Student: The target is a chorismate mutase domain-containing protein, or possibly one domain of it: MPEPKDSIGRQQQIRQEDSAAIDQQIARLEEDIRRLKIDFDIYFNGGSKRAPHEARGRVEAQIKKLSDNRSLNYAQRYLLTSIISRYHSYRELWRRIMKERNEPFF

The starting binder is a nanobody: ELQLVESGGGLVQAGGSLTVSCAASGFTFGFWNMGWSRQAPGKERELVAYIALGGSAKYEDTVKGRFTISRDNAKNTLYLQMNSLKPEDTAMYYCARYVGGPGRYAYWGQGTQVTVSG

Predicted starting complex, target first:
Amino acid sequence: MPEPKDSIGRQQQIRQEDSAAIDQQIARLEEDIRRLKIDFDIYFNGGSKRAPHEARGRVEAQIKKLSDNRSLNYAQRYLLTSIISRYHSYRELWRRIMKERNEPFF
Amino acid sequence: ELQLVESGGGLVQAGGSLTVSCAASGFTFGFWNMGWSRQAPGKERELVAYIALGGSAKYEDTVKGRFTISRDNAKNTLYLQMNSLKPEDTAMYYCARYVGGPGRYAYWGQGTQVTVSG
């Protein structure tokens, strides 16, 4: 793709690159949530020794970063809101199970 | 108060069938991995069947195809359906609640005796 030669063309290309980067970040977040749910299921089923709290912390940092980003368009914001809502449902279930098992959950 | 109460044991002829049950109380049954273990006279307790909170089951090789573990979370009850029973299945059968996998902490019931004759 040829590089824009004027100030207007460069600004349009930068906005397209920012939007593509945001799309990629949202897709990565959704995949990381899917993987995290699998890892919690494995942990609760007795298949691993440690709860995946490091991965959970990374997912929550991704959520905060995207939520604070002022450059999301309407479609990106709508999709992100849907992903966050599903994540909070998983997180609440995990919290309840861990509380019942007398395990810490921060 | 946490309780696990086994029932349904008895005397059965070889080739017969029997279902043992475990009534659970004092905890949120659906949040825990459960299992059945057995102890024959003069032998160490051994895992028979294990069921994760998500419903997946694992069986000791000697009972695969003959025994089925299941759970009813609405009734707080764990089951073990035993078919094609053999004299070597004679044992005290214990319900267990696990924190992690089957080699971790377990709370045990008092057990129910299964005796297979013939």

Where do they meet?

Tutor: On a mostly helical patch of the target. In the binder's CDR1 loop, Thr28, Phe31 and Trp32 cover target Arg96, Ile97, Glu100 and Arg101. Binder Asn33, with Tyr50, Ala52 and Leu53 of CDR2, meets target Phe44 and Asn45. Numbering is sequential along each chain, without an antibody scheme. Structures and effects are computed, not measured, with each effect resting on how a prediction model scores the interface.

Student: What does the first step, F27L with F31Y, do?

Tutor: It scores below the start, which stays the parent, meaning the best design so far. Binder Phe31 lies against target Arg96, Ile97 and Glu100, while binder Phe27 only grazes Glu100. The variant cannot be placed reliably, so its contacts are unknown.

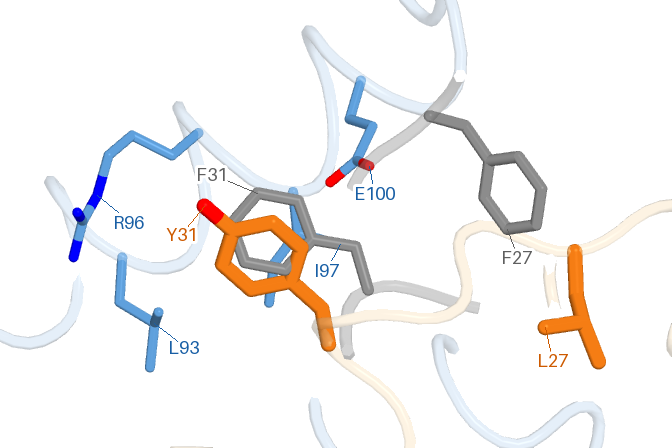
F31Y and F27L near target Leu93, Arg96, Ile97 and Glu100, with old side chains gray, new ones orange and target residues blue. Here and below, any dashes link polar atoms that lie close in one sampled model; some don't hold up in repeat predictions, and the text doesn't count them.

Student: And T28V with Y50T?

Tutor: That pair is expected to enhance affinity and becomes the parent. Val28 keeps threonine's backbone hydrogen bond and packing with target Glu100, while Thr50 loses tyrosine's bond to the backbone of target Asn45. Valine has a methyl in place of threonine's hydroxyl, which may suit the glutamate's carbon chain, though neither replacement is tested alone.

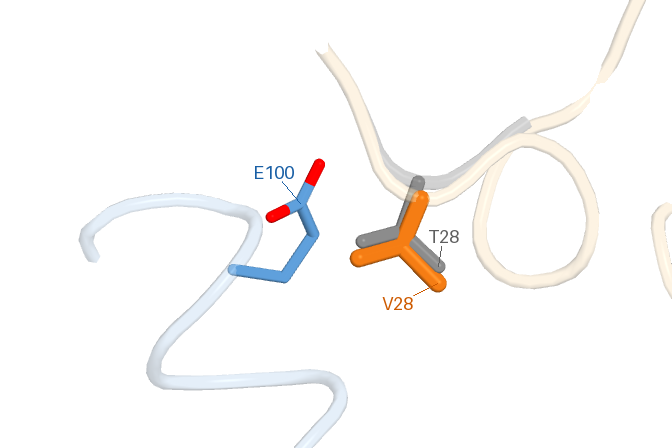
T28V beside target Glu100.

Student: What about V28T with G54D?

Tutor: This is a poorer predicted binder, so the parent stays. Asp54 and the Leu53 backbone gain hydrogen bonds to target Asn45, but Leu53 stops packing there, and binder Trp32 loses a hydrogen bond to target Glu100. The new bonds apparently do not repay the losses.

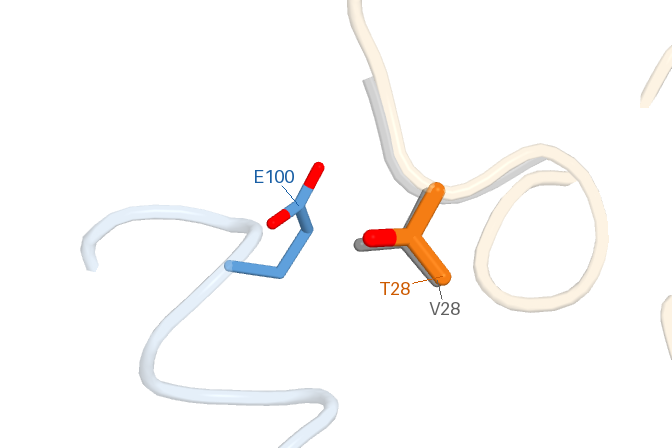
V28T beside target Glu100.

Student: Suppose V28T comes with W32Y.

Tutor: The variant scores far below the parent. Binder Trp32 normally hydrogen-bonds to target Glu100 and rests against both it and Arg101. A smaller ring may cover those long side chains less well, but there is no dependable pose to inspect.

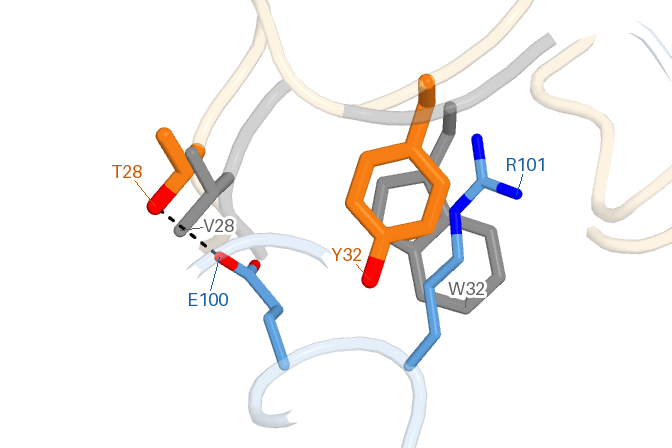
W32Y and V28T with target Glu100 and Arg101.

Student: How do G30R and L53M fare?

Tutor: They give a better predicted binder, and both carry forward. Leu53 lies against target Phe44 and Asn45, whereas flexible Met53 reaches target Ile97, a plausible hydrophobic partner. Gly30 has no lasting contact, and Arg30 sits near target Arg96. Like charges should repel, so that proximity does not explain the gain.

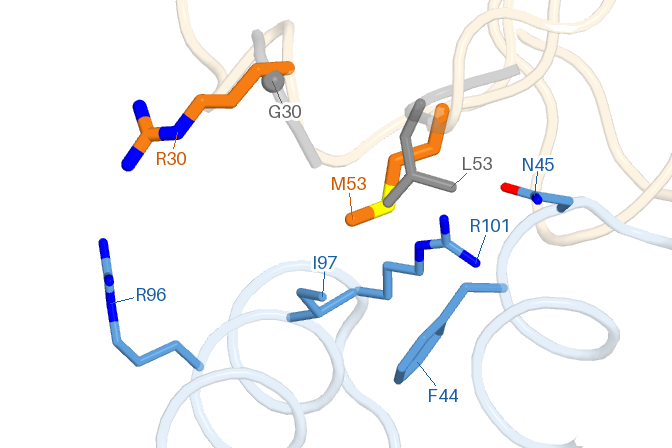
L53M and G30R with target Phe44, Asn45, Arg96, Ile97 and Arg101.

Student: What happens with V28Y and G101Q?

Tutor: They are expected to reduce affinity sharply. In the parent, Val28 sits against target Glu100, and Gly101 in CDR3 skims target Gly46. Both replacements add bulk, so crowding is possible, although the variant's placement is too uncertain to tell.

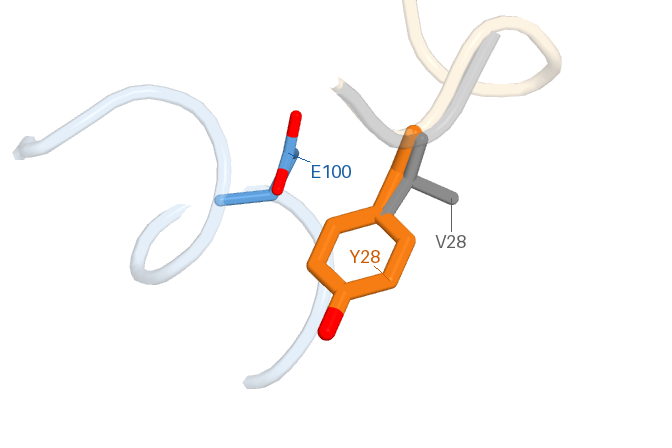
V28Y near target Glu100, with the variant laid onto the parent's pose.

Student: And V28T with R104G?

Tutor: That step scores below the parent. Thr28 keeps the contacts with target Glu100, Gly104 gives up a marginal approach to target Lys49, and binder Met53 gains packing against target Phe44. These contacts offer no clear reason for the drop.

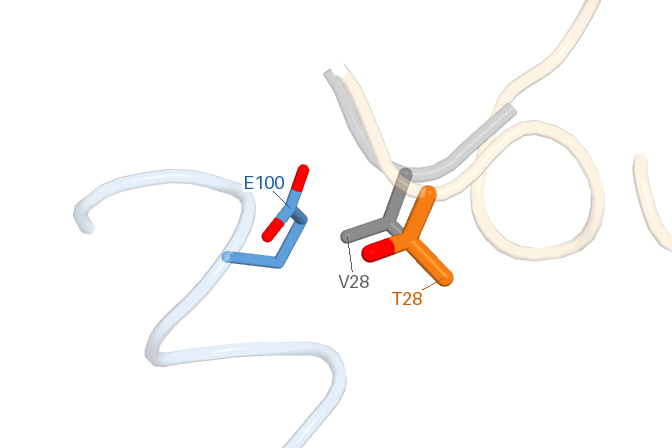
V28T next to target Glu100.

Student: What comes of T50Y with R104D?

Tutor: It scores above the parent and takes its place. Restored Tyr50 reaches the backbone of target Asn45 with a hydrogen bond that short threonine lacks. Asp104 has no stable contact, though it removes a positive charge near target Lys49 and may ease repulsion. Either replacement could contribute.

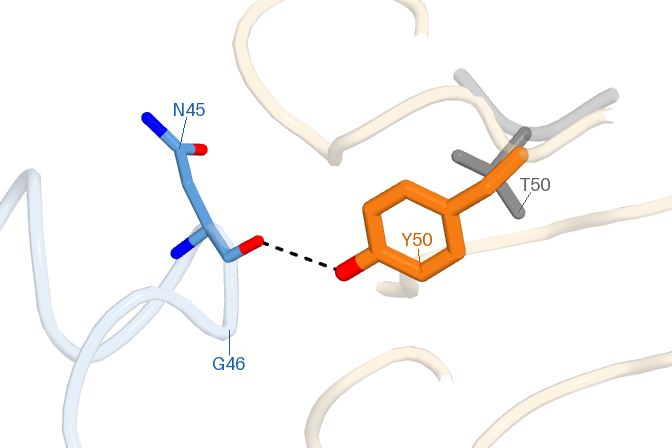
T50Y with target Asn45 and Gly46.

Student: How about V28T with G100F?

Tutor: This is a much poorer predicted binder. The pose moves, and Thr28 keeps its backbone bond to target Glu100 but loses the packing. Binder Gly100 only brushes target Gly46, and phenylalanine adds just a glancing contact with target Tyr43. The loop may need glycine's small size or flexibility.

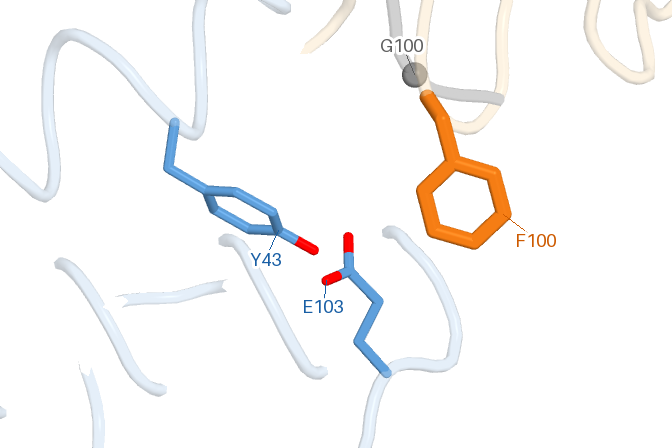
G100F with target Tyr43 and Glu103.

Student: What do Y50N and A52S do?

Tutor: Together they are expected to reduce affinity. Ser52 lies against target Asn45 as alanine does, but Asn50 loses the hydrogen bond to that residue's backbone. Asparagine can form such bonds, so it probably lacks the reach.

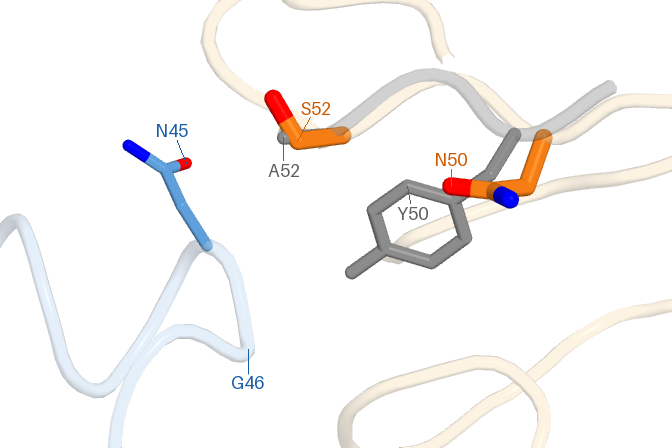
A52S and Y50N with target Asn45 and Gly46.

Student: And F27N with R30N?

Tutor: They score far below the parent. Neither asparagine holds a target contact, and binder Val28 and Trp32 both lose hydrogen bonds to target Glu100. A new salt bridge from binder Asp104 to target Lys49 does not compensate. Phe27 hardly meets the target, but it may support the shape of CDR1.

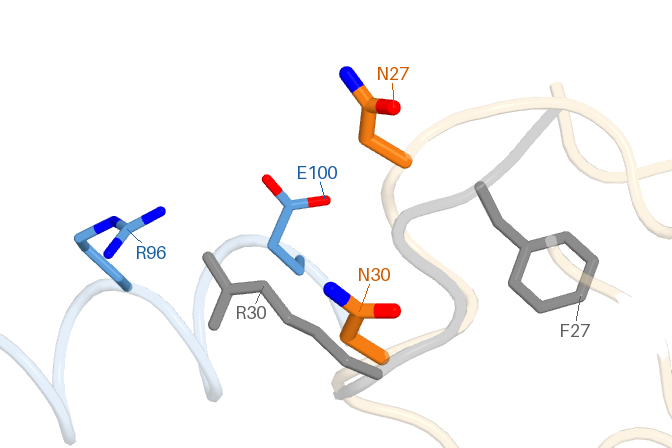
R30N and F27N with target Arg96 and Glu100.

Student: Where does V28N with M53L land?

Tutor: It is a far poorer predicted binder. Asn28 retains the contacts with target Glu100, and Leu53 touches target Phe44, Asn45 and Ile97. However, binder Phe31 loses the contact it has with target Leu93 in the parent. Extra neighbors for position 53 may matter less than how that ring is seated.

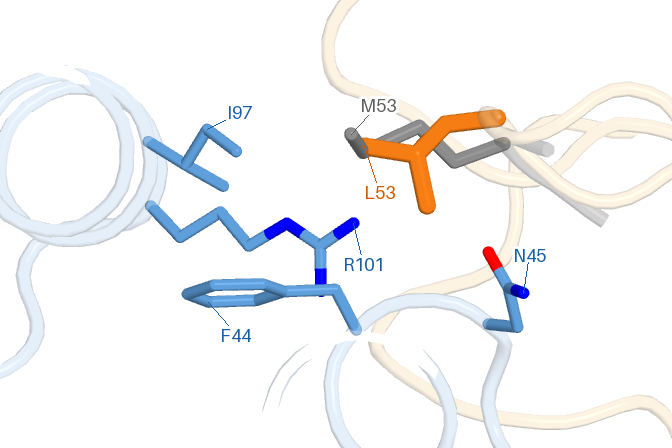
M53L with target Phe44, Asn45, Ile97 and Arg101.

Student: What about F31Y with A52S?

Tutor: A large reduction in affinity is expected. Ser52 still meets target Asn45, but the binder shifts, Tyr31 lacks the contact with target Leu93, and binder Arg30 leaves target Arg96. The ring's added hydroxyl may be unwelcome beside a hydrophobic leucine, although the serine could share the blame.

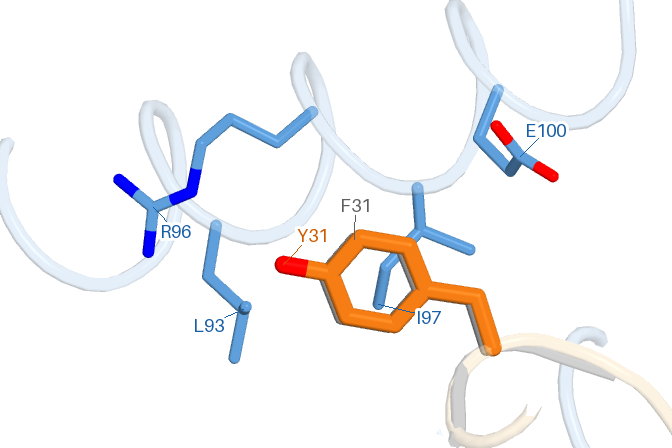
F31Y with target Leu93, Arg96, Ile97 and Glu100.

Student: How does F31M with Y50W compare?

Tutor: It scores far below the parent and yields no trustworthy pose. Methionine lacks the flat ring that Phe31 lays against the target helix, and tryptophan lacks the hydroxyl that Tyr50 offers target Asn45. Either loss might matter.

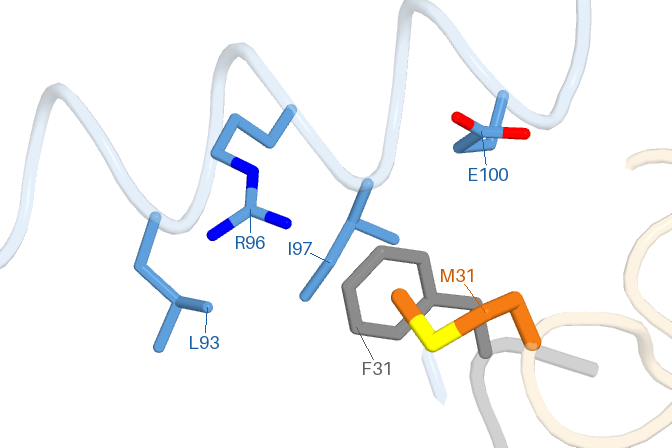
F31M with target Leu93, Arg96, Ile97 and Glu100.

Student: And Y50L with M53Q?

Tutor: These make a much poorer predicted binder, whose position is unresolved. Leucine's side chain cannot hydrogen-bond to target Asn45, and glutamine puts a polar amide where methionine meets target Ile97. Earlier parents manage without the Tyr50 bond, so its loss is probably not the whole explanation.

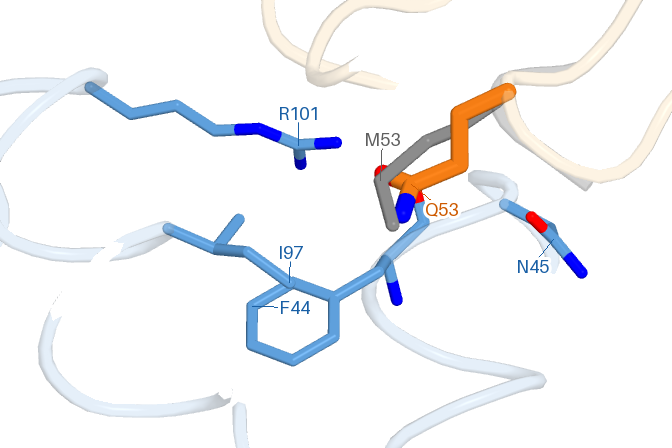
M53Q laid onto the parent's pose, with target Phe44, Asn45, Ile97 and Arg101.

Student: What follows from W32Y with G54S?

Tutor: The pair is expected to reduce affinity greatly. Ser54 keeps glycine's backbone bond to target Asn45. Tyr32 still lies against target Glu100 and Arg101, but its hydrogen bond now goes to the Glu100 backbone. That modest change hardly explains so large a drop, though tryptophan's broader ring may fit better.

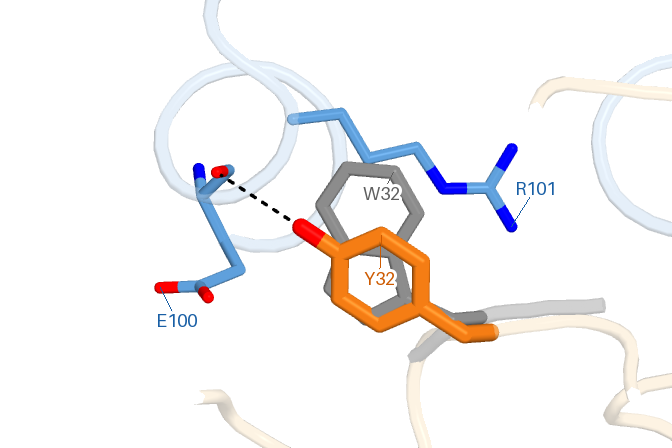
W32Y with target Glu100 and Arg101.

Student: What about W32R with G100L?

Tutor: This step scores far below the parent. With no reliable placement, the new contacts are unknown. Arginine could pair with target Glu100, but it removes the aromatic surface and may repel target Arg101. Leucine also replaces a flexible glycine near target Gly46.

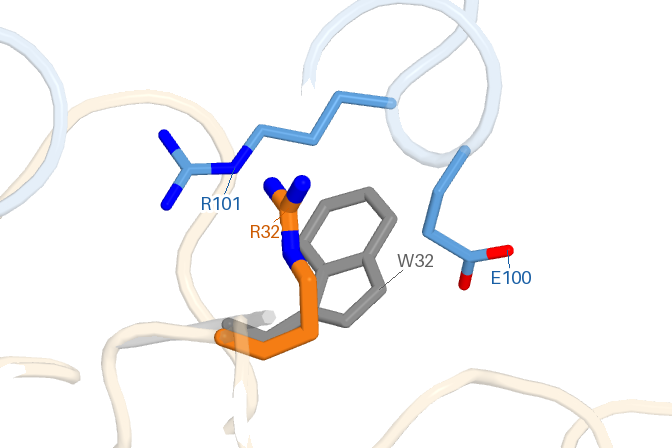
W32R laid onto the parent's pose, with target Glu100 and Arg101.

Student: Which design ranks highest overall?

Tutor: The parent from the T50Y and R104D step. It differs from the start by T28V, G30R, L53M and R104D, and is a far better predicted binder with a confidently modelled interface.

Its sequence is: ELQLVESGGGLVQAGGSLTVSCAASGFVFRFWNMGWSRQAPGKERELVAYIAMGGSAKYEDTVKGRFTISRDNAKNTLYLQMNSLKPEDTAMYYCARYVGGPGDYAYWGQGTQVTVSG

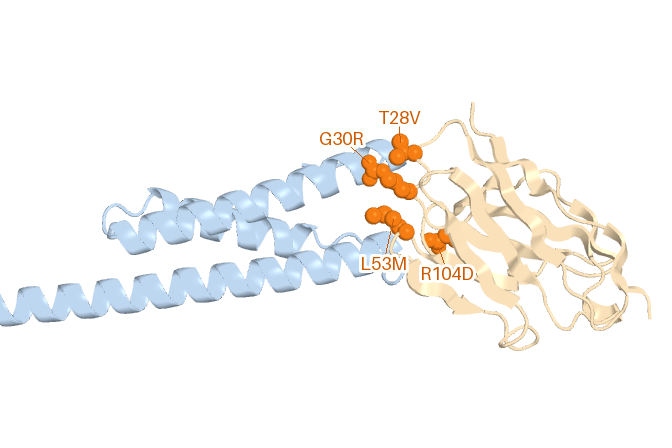
The whole final complex, with the target pale blue, the binder pale orange and side chains that differ from the start as orange spheres.

Student: So what does this target want from a binder?

Tutor: The predictions favor a CDR1 that lays nonpolar surface along the target helix. That means compact Val28 against target Glu100, Phe31 across target Leu93, Arg96, Ile97 and Glu100, and Trp32 over target Glu100 and Arg101, with hydrogen bonds securing all three. Flexible, hydrophobic Met53 adds contact with target Ile97. Around target Phe44 and Asn45, they favor small Ala52 and hydrogen bonds from Asn33, Tyr50 and the Gly54 backbone. Binder Arg30 and Asp104 accompany gains without a clear contact to justify them.

They disfavor variants that replace the binder's aromatics at 27, 31 or 32, put a polar or bulky residue at 28, or enlarge the glycines at 54, 100 or 101. Because every step pairs two replacements, each preference for a single position remains an inference.